The site on archaeal large ribosomal subunit protein eL30 posed a mixed chemical problem. Much of it was loop, with proline, valine and phenylalanine lying among small polar side chains, lysines and exposed backbone. A binder had to cover the greasy patches without leaving their polar neighbours short of hydrogen bonds.

Target sequence: MDIDRGIRVAVDTGNVILGSKRTIQSLKLGKGKLVVMASNIPEDLKEDIEYYAKLSEIPVYTHEGTSVELGSVCGKPFTVGALLIQDPGDSTILEMVG

Starting antibody Fv: VH: QVQLVQSGAEVKKPGASVKVSCKASGYTFDKYAINWVRQATGQGLEWMGWINPGNGDTGYAQKFQGRVTMTRNTSISTAYMELSSLRSEDTAVYYCARHSYTDLGYPIDYWGQGTTVTVSS VL: QSVLTQPPSVSAAPGQKVTISCSGSSSNIGSLGVSWYQQLPGTAPKLLIYDNDKRPSGIPDRFSGSKSGTSATLGITGLQTGDEADYYCGTHDFFDDGYYVFGGGTKLTVL

Here is the predicted structure of the unmutated complex.
Amino acid sequence: MDIDRGIRVAVDTGNVILGSKRTIQSLKLGKGKLVVMASNIPEDLKEDIEYYAKLSEIPVYTHEGTSVELGSVCGKPFTVGALLIQDPGDSTILEMVG
Amino acid sequence: QVQLVQSGAEVKKPGASVKVSCKASGYTFDKYAINWVRQATGQGLEWMGWINPGNGDTGYAQKFQGRVTMTRNTSISTAYMELSSLRSEDTAVYYCARHSYTDLGYPIDYWGQGTTVTVSS
Amino acid sequence: QSVLTQPPSVSAAPGQKVTISCSGSSSNIGSLGVSWYQQLPGTAPKLLIYDNDKRPSGIPDRFSGSKSGTSATLGITGLQTGDEADYYCGTHDFFDDGYYVFGGGTKLTVL
């Protein structure tokens, strides 16, 4: 199972927060297992995500694709700038990157 | 050739609901999102939300949360937008429009002809 | 107050050049592709430019787009009376998944 498939299975079968704003909000509450960020994330958002993820010891993975590509990986007709995996469901993504 | 053909004009009273249809042809319906965009007379374009016809997922602009429902029937390649609790401020032309997928985004590449909805007492 | 800011109107004579600006932020124009839409009077909008500077098939090359930082520009050369329309920029937002945003629109008058 490759990383893109692992993300998609987590979105389809687990509990995944999509979007930079909601990801940061959940990280502030100490929730989540893994953050995935798009390669084109603005620096100020990247710094916020890394800061709050570090406080809760949540790993951060930077995807090679842009938010357009990450949206496609998630099976969504919109951009996804960052996502937070809370429950990977049937995905082995936490074992692949974490 | 891609076409989006919308249902005809509607006249409604305040408090009623309206449901606008959008029939797609010339492409694989369930592979492209449908947006709904409205425009009051002399005003700009206002994005209302999208539907993914493949699985029925929707996303609504905050302003319309609780009043808008977007649905589809894939067997007839038709999307629907229903707006409830209508007010005079909802008088507008309502467009359905398709997203494309490109390197840098999801531009709206094809638009329906528009459906005029008039809300008056 | 639109997230994307456009001048409300511009005007120029036939044959002249005009530009229309669209100002945004690092979370939209700064990170994502900008599209431009033309709306002729009484008609639906039509995609004019996508991915900042690309033209769909059938759009003449006198329409051009560019982006610098968090600002995008639509250029129109060789103005014709038929170009009299409203022009909107649009893009996605990096913060909120699924949101699409339009600028407030610019009315072009050809005098």
């Amino acid at each position: 199972m490759d990383i893109d498939r692992g993300i998609r299975v987590a979105v389809d079968t687990g509990n995944v927060i999509l979007g930079s704003k909601r990801t940061i909000q959940s990280l502030k509450l100490g929730k989540g297992k893994l953050v995935v960020m798009a390669s084109n994330i603005p620096e100020d958002l990247k710094e916020d995500i890394e800061y709050y993820a570090k406080l809760s010891e949540i790993p951060v993975y930077t995807h090679e694709g842009t938010s357009v590509e990450l949206g496609s990986v998630c099976g969504k007709p919109f951009t996804v700038g960052a996502l937070l995996i809370q429950d990977p469901g049937d995905s082995t993504i936490l074992e692949m990157v974490g | 050739q891609v076409q989006l053909v919308q249902s005809g004009a509607e006249v409604k009273k305040p408090g009623a609901s309206v449901k606008v249809s959008c029939k797609a042809s010339g492409y694989t319906f369930d592979k492209y999102a449908i947006n709904w965009v409205r425009q009051a007379t002399g005003q700009g374009l206002e994005w209302m939300g999208w539907i993914n016809p493949g699985n029925g997922d929707t996303g609504y602009a905050q302003k319309f949360q609780g009043r808008v429902t977007m649905t589809r029937n894939t067997s007839i390649s038709t999307a629907y937008m229903e707006l409830s609790s209508l007010r005079s401020e909802d008088t507008a032309v309502y467009y359905c429009a398709r997203h494309s997928y490109t390197d840098l985004g999801y531009p709206i590449d094809y638009w329906g002809q528009g459906t005029t909805v008039t809300v008056s007492s | 107050q639109s997230v994307l800011t456009q001048p409300p109107s511009v005007s120029a004579a036939p044959g002249q050049k005009v530009t229309i600006s669209c100002s945004g932020s690092s979370s939209n124009i700064g990170s994502l592709g900008v599209s431009w839409y033309q709306q002729l009077p009484g008609t639906a909008p039509k995609l004019l430019i996508y991915d900042n500077d690309k033209r769909p098939s059938g759009i003449p090359d006198r329409f051009s787009g560019s982006k610098s930082g968090t600002s995008a520009t639509l250029g129109i050369t060789g103005l014709q009376t038929g170009d009299e329309a409203d022009y909107y920029c649009g893009t996605h937002d990096f913060f909120d998944d699924g949101y699409y945003v339009f600028g407030g629109g610019t009315k072009l008058t050809v005098l």

Structures and outcomes alike were computed, not measured, with each effect drawn from a comparison of modelled interfaces. HC and LC mark the binder's heavy and light chains, each numbered sequentially, and unprefixed residues belong to the target.

## Variant 1

With HC Y101->E, HC G105->S, LC F95->L and LC D96->L, the Fv was predicted to bind more weakly than the start, which remained the current lead. The pose shifted. HC E101 hydrogen-bonded to N40 and S67, whereas the tyrosine had covered V68 and S72. HC S105 met K21, but LC L95 lost the phenylalanine's hold on K21 and L45. No single substitution could be blamed.

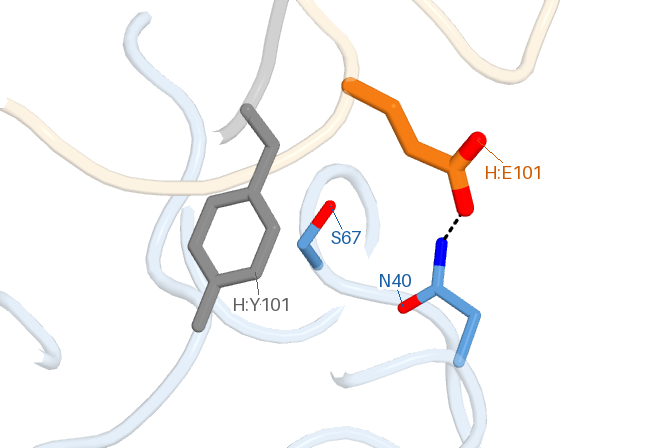
HC Y101->E near N40 and S67, with the old binder laid onto the new pose, the old side chain gray, the new orange and target residues blue. Only one of the repeated predictions is pictured each time, with dashes for its possible hydrogen bonds; the discussion ignores those that don't recur across predictions.

## Variant 2

HC D57->E, HC Y101->E, LC H92->N and LC D97->E gave tighter predicted binding, and all were carried forward. LC D97 had formed a salt bridge with R22. The glutamate instead lay against G19, F78, T79 and V80 and hydrogen-bonded to S20 and the G81 backbone, its extra methylene plausibly providing the reach. HC E57 preserved the salt bridge to K76, HC E101 kept V68 but not S72, and LC N92 gave up a marginal contact with T79.

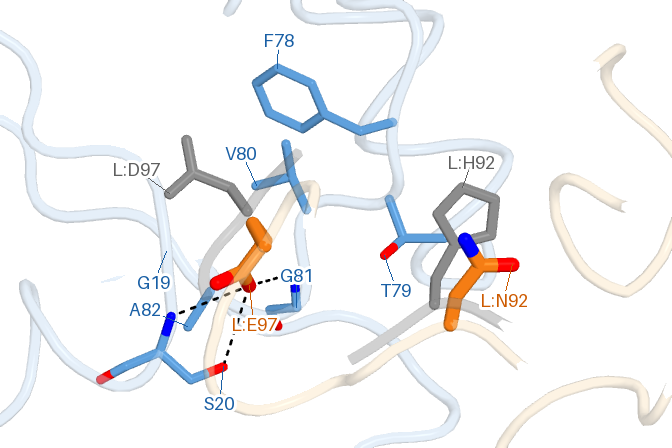
LC D97->E and LC H92->N, with G19, S20 and F78 through A82.

## Variant 3

The combination of HC E101->D, HC Y106->E, LC S26->K and LC F94->Y was far less likely to bind, by the model. It could not be placed reliably, so its contacts were unknown. In the current lead, HC Y106 covered P77, F78 and T79, a largely nonpolar patch that would probably suit a carboxylate poorly.

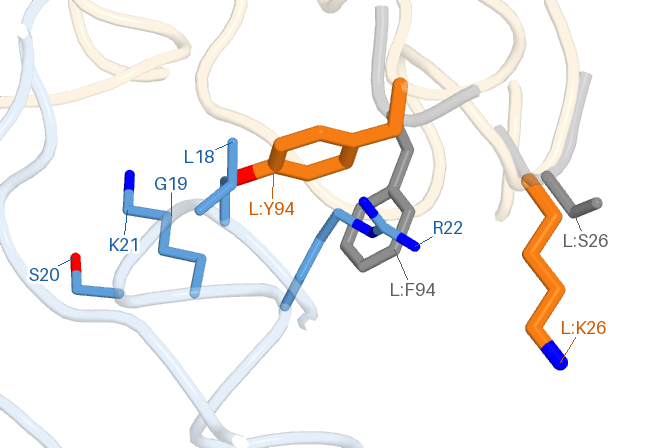
LC F94->Y and LC S26->K with L18 through R22, the old binder overlaid on the new pose.

## Variant 4

HC N52->K with HC D103->R was expected to make a weaker binder and was set aside. HC K52 kept the contact with P77 and added a hydrogen bond to the G75 backbone, while HC 103 stayed at the fringe, near V68. These contacts did not explain the decline.

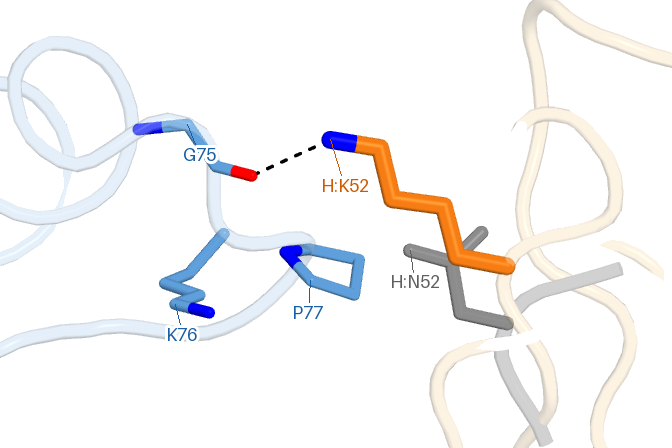
HC N52->K beside G75, K76 and P77.

## Variant 5

After HC E101->L, HC Y106->F and LC D96->Y, predicted binding weakened, and the current lead stood. HC F106 still covered P77 through T79, but HC L101 only grazed V68. LC Y96 replaced a salt bridge to K21 with a hydrogen bond and packing. Losing that charge pair may have mattered, as may the loss of packing by HC N52 on P77 and LC E97 on T79.

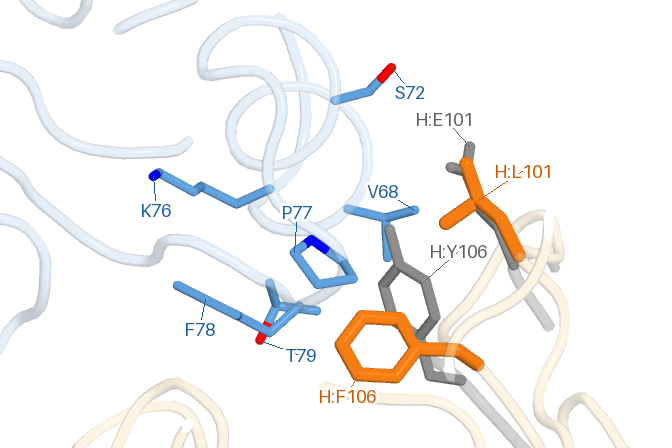
HC Y106->F and HC E101->L, with V68, S72 and K76 through T79.

## Variant 6

HC H99->Q, LC F94->H and LC D96->L made binding much less likely, by the model, and were dropped. No dependable pose emerged. The replaced residues had supplied, respectively, a hydrogen bond to the P77 backbone, broad packing around P42 and the K21 salt bridge. Disturbing all these together may have been too much.

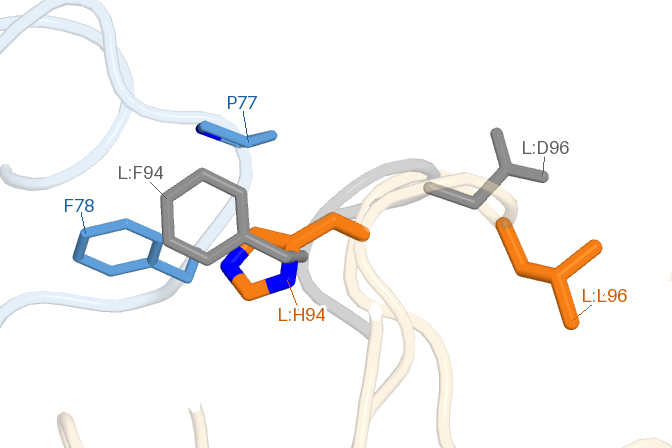
LC F94->H and LC D96->L with P77 and F78, the old binder overlaid on the new pose.

## Variant 7

The pair HC N52->K and HC Y106->L was predicted to bind far more weakly than the current lead. HC K52 again reached G75, but HC L106 lost P77 while keeping F78 and T79. Across the interface, LC hydrogen bonds to S20 and K21 disappeared. Leucine perhaps lacked the breadth of a ring needed to seat the binder on this loop.

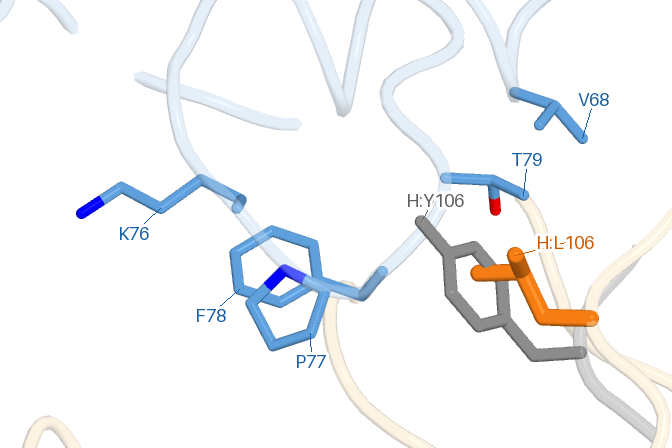
HC Y106->L with V68 and K76 through T79.

## Variant 8

HC D103->R, HC I108->L and LC F94->H produced what was expected to be a stronger binder, which became the current lead. LC H94 gave up the phenylalanine's contacts with I41, L45 and G81, but stayed against N40, P42 and S67 and gained a hydrogen bond to S67. A small polar ring plausibly suited these neighbours. HC Y106 also gained a hydrogen bond to the F78 backbone, although LC F95 lost its own to K21. HC R103 remained peripheral, and HC L108 made no lasting contact.

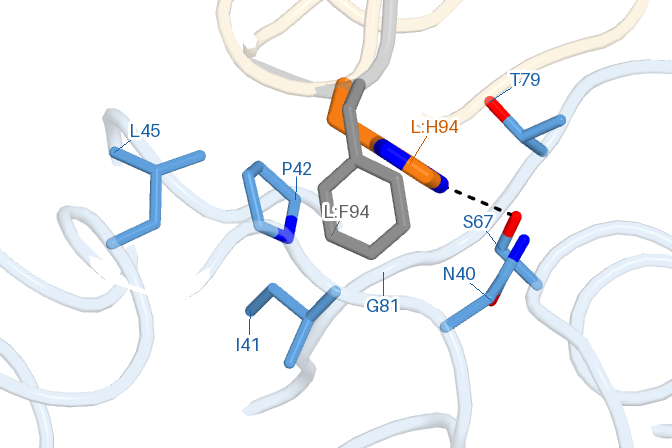
LC F94->H among N40, I41, P42, L45, S67, T79 and G81.

## Variant 9

With HC S100->A, LC S31->N and LC H94->F, predicted binding was much weaker, so none was kept. LC F94 recovered I41 and G81 but forfeited the S67 hydrogen bond, suggesting that wider packing was a poor exchange. LC N31 also lost the serine's contact with P42, and hydrogen bonds to F78 and T79 vanished elsewhere. HC 100 stayed off the target.

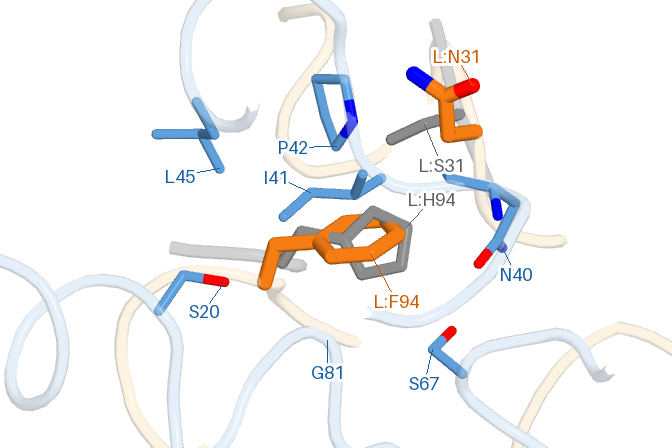
LC H94->F and LC S31->N, with residues including N40, P42 and S67.

## Variant 10

The model rated HC N52->V, HC T102->V, HC Y106->L and LC S31->Y together as far less likely to bind than the current lead. The pose was too uncertain to interpret. Removing the HC Y106 ring was again a plausible cause, though a bulky tyrosine might also have crowded the place LC S31 had held beside N40 and P42.

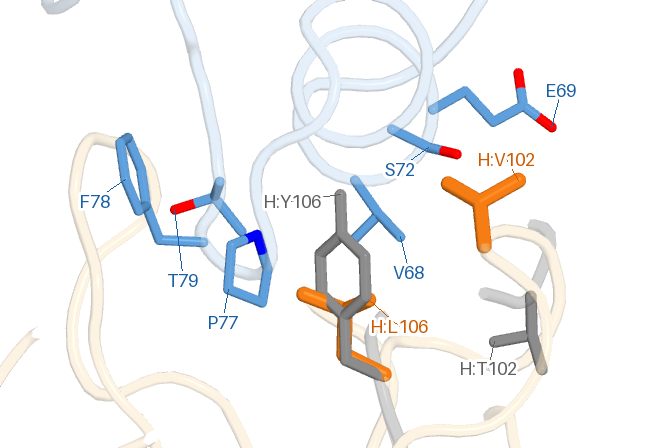
HC Y106->L and HC T102->V with V68, E69, S72 and P77 through T79, the old binder overlaid on the new pose.

## Variant 11

The pair HC N52->K and LC F95->L was predicted to bind more tightly, and both joined the current lead. Where HC N52 had only brushed P77, lysine rested against it and hydrogen-bonded to the G75 backbone. LC L95 kept a nonpolar contact with L45 but released K21, as did LC D96, while LC L32 picked up T79. Both substitutions had appeared in earlier rejected variants, so their value probably depended on their companions.

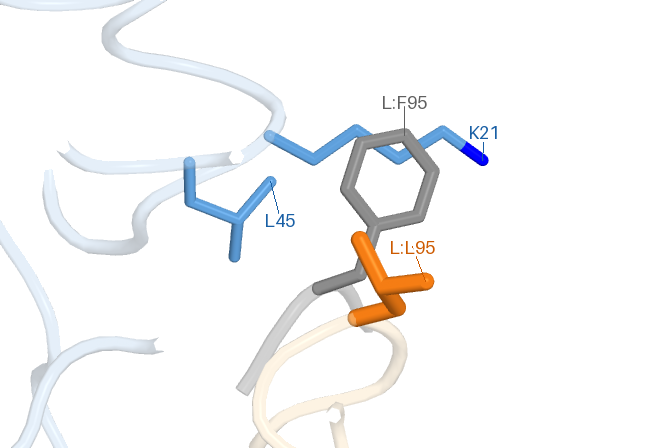
LC F95->L with K21 and L45.

## Variant 12

HC K52->L plus LC H94->F was expected to be a much weaker binder and was discarded. HC L52 still touched P77 but could not hydrogen-bond to G75, and LC F94 packed more widely without bonding to S67. Each traded a polar interaction for hydrocarbon, which likely contributed to the drop.

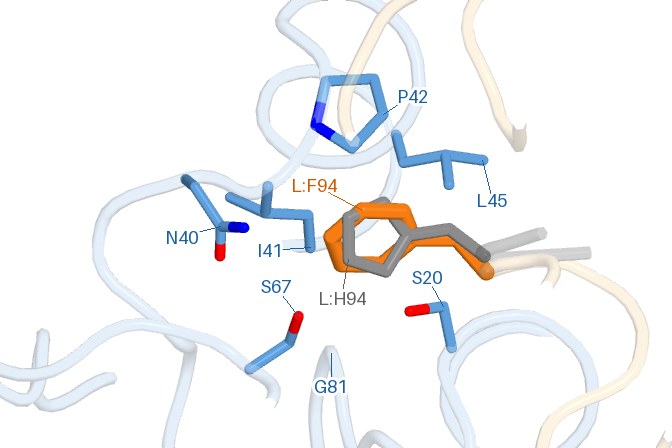
LC H94->F with S20, N40, I41, P42, L45, S67 and G81.

## Variant 13

HC H99->Q, LC H94->F and LC Y100->T lowered the modelled likelihood of binding, leaving the current lead unchanged. HC Q99 hydrogen-bonded to the backbone of P77, on which the histidine had rested, and LC 100 had no stable contact in either form. Phenylalanine at LC 94 again cost the S67 hydrogen bond, consistent with a preference for histidine in this setting.

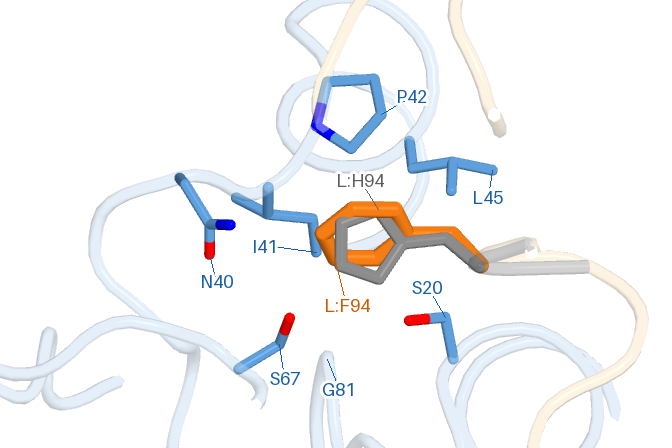
LC H94->F with neighbours including N40, P42, L45 and S67.

## Variant 14

For HC R103->F, HC G105->E and LC L95->M, the prediction was far weaker binding, and none was retained. HC F103 lost the arginine's packing and backbone hydrogen bond at T66, and HC E105, like the glycine, only skimmed V68. LC M95 touched K21 as well as L45. HC K52 left P77 and sat near the like-charged R8, and hydrogen bonds to T79 were lost, suggesting a disturbance beyond the substituted sites.

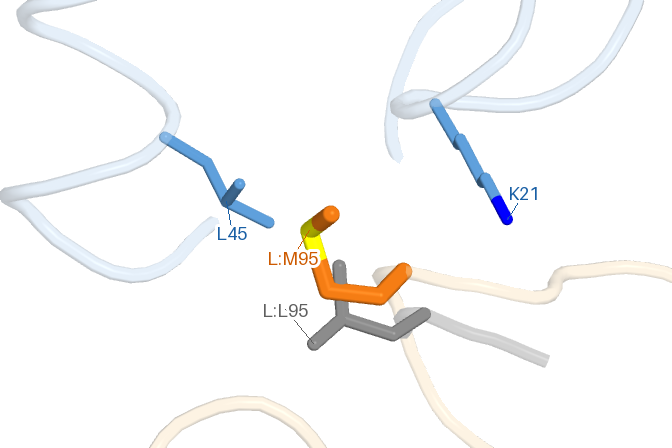
LC L95->M with K21 and L45.

## Variant 15

HC A33->T, HC K52->H, HC Y106->S and LC H94->Y left the Fv far less likely to bind, by the model, and were rejected. No trustworthy pose was found. The side chains that had bonded to G75 and S67 were gone, along with the ring spanning V68 and P77 through T79, and any of these losses could have contributed.

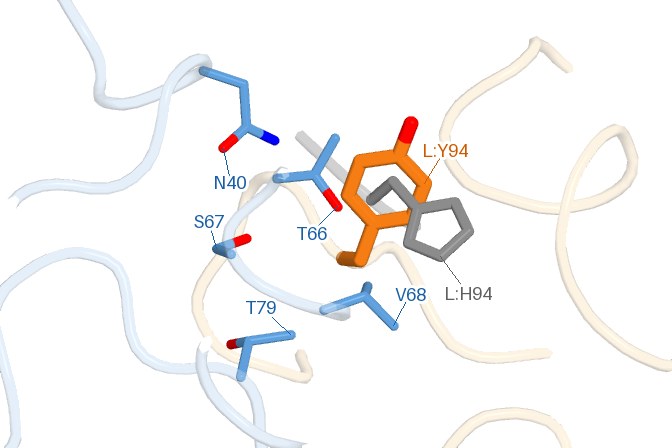
LC H94->Y with N40, T66, S67, V68 and T79, the old binder overlaid on the new pose.

## What the predictions favored

Variant 11 was the best overall, predicted to bind far more tightly than the start. It carried HC N52->K, HC D57->E, HC Y101->E, HC D103->R, HC I108->L, LC H92->N, LC F94->H, LC F95->L and LC D97->E.

Final sequence: VH: QVQLVQSGAEVKKPGASVKVSCKASGYTFDKYAINWVRQATGQGLEWMGWIKPGNGETGYAQKFQGRVTMTRNTSISTAYMELSSLRSEDTAVYYCARHSETRLGYPLDYWGQGTTVTVSS VL: QSVLTQPPSVSAAPGQKVTISCSGSSSNIGSLGVSWYQQLPGTAPKLLIYDNDKRPSGIPDRFSGSKSGTSATLGITGLQTGDEADYYCGTNDHLDEGYYVFGGGTKLTVL

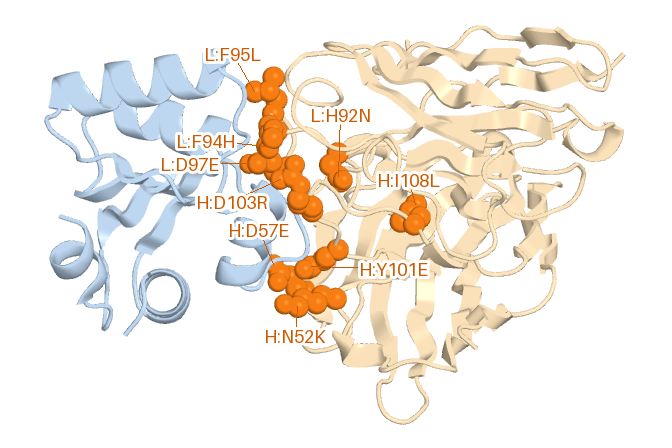
The final complex, with the target pale blue, the binder pale orange and side chains that differ from the start as orange spheres.

No substitution was tested alone, so preferences at individual positions remained inferences. The predictions favored aromatic cover for P77 and F78, from HC W50 and HC Y106, bordered by long polar side chains: lysine at HC 52 for the G75 backbone, an acid at HC 57 for K76, and glutamate at LC 97 for S20, T79 and G81. Beside that loop, they favored histidine at LC 94 to bond with S67, a small serine at LC 31 near N40 and P42, and leucine at LC 95 against L45.

The predictions went against every variant with a nonaromatic residue at HC 106, a tyrosine at LC 94, or a return from histidine to phenylalanine there. They favored keeping the hydrogen bonds around the nonpolar patch over trading them for more hydrophobic contact.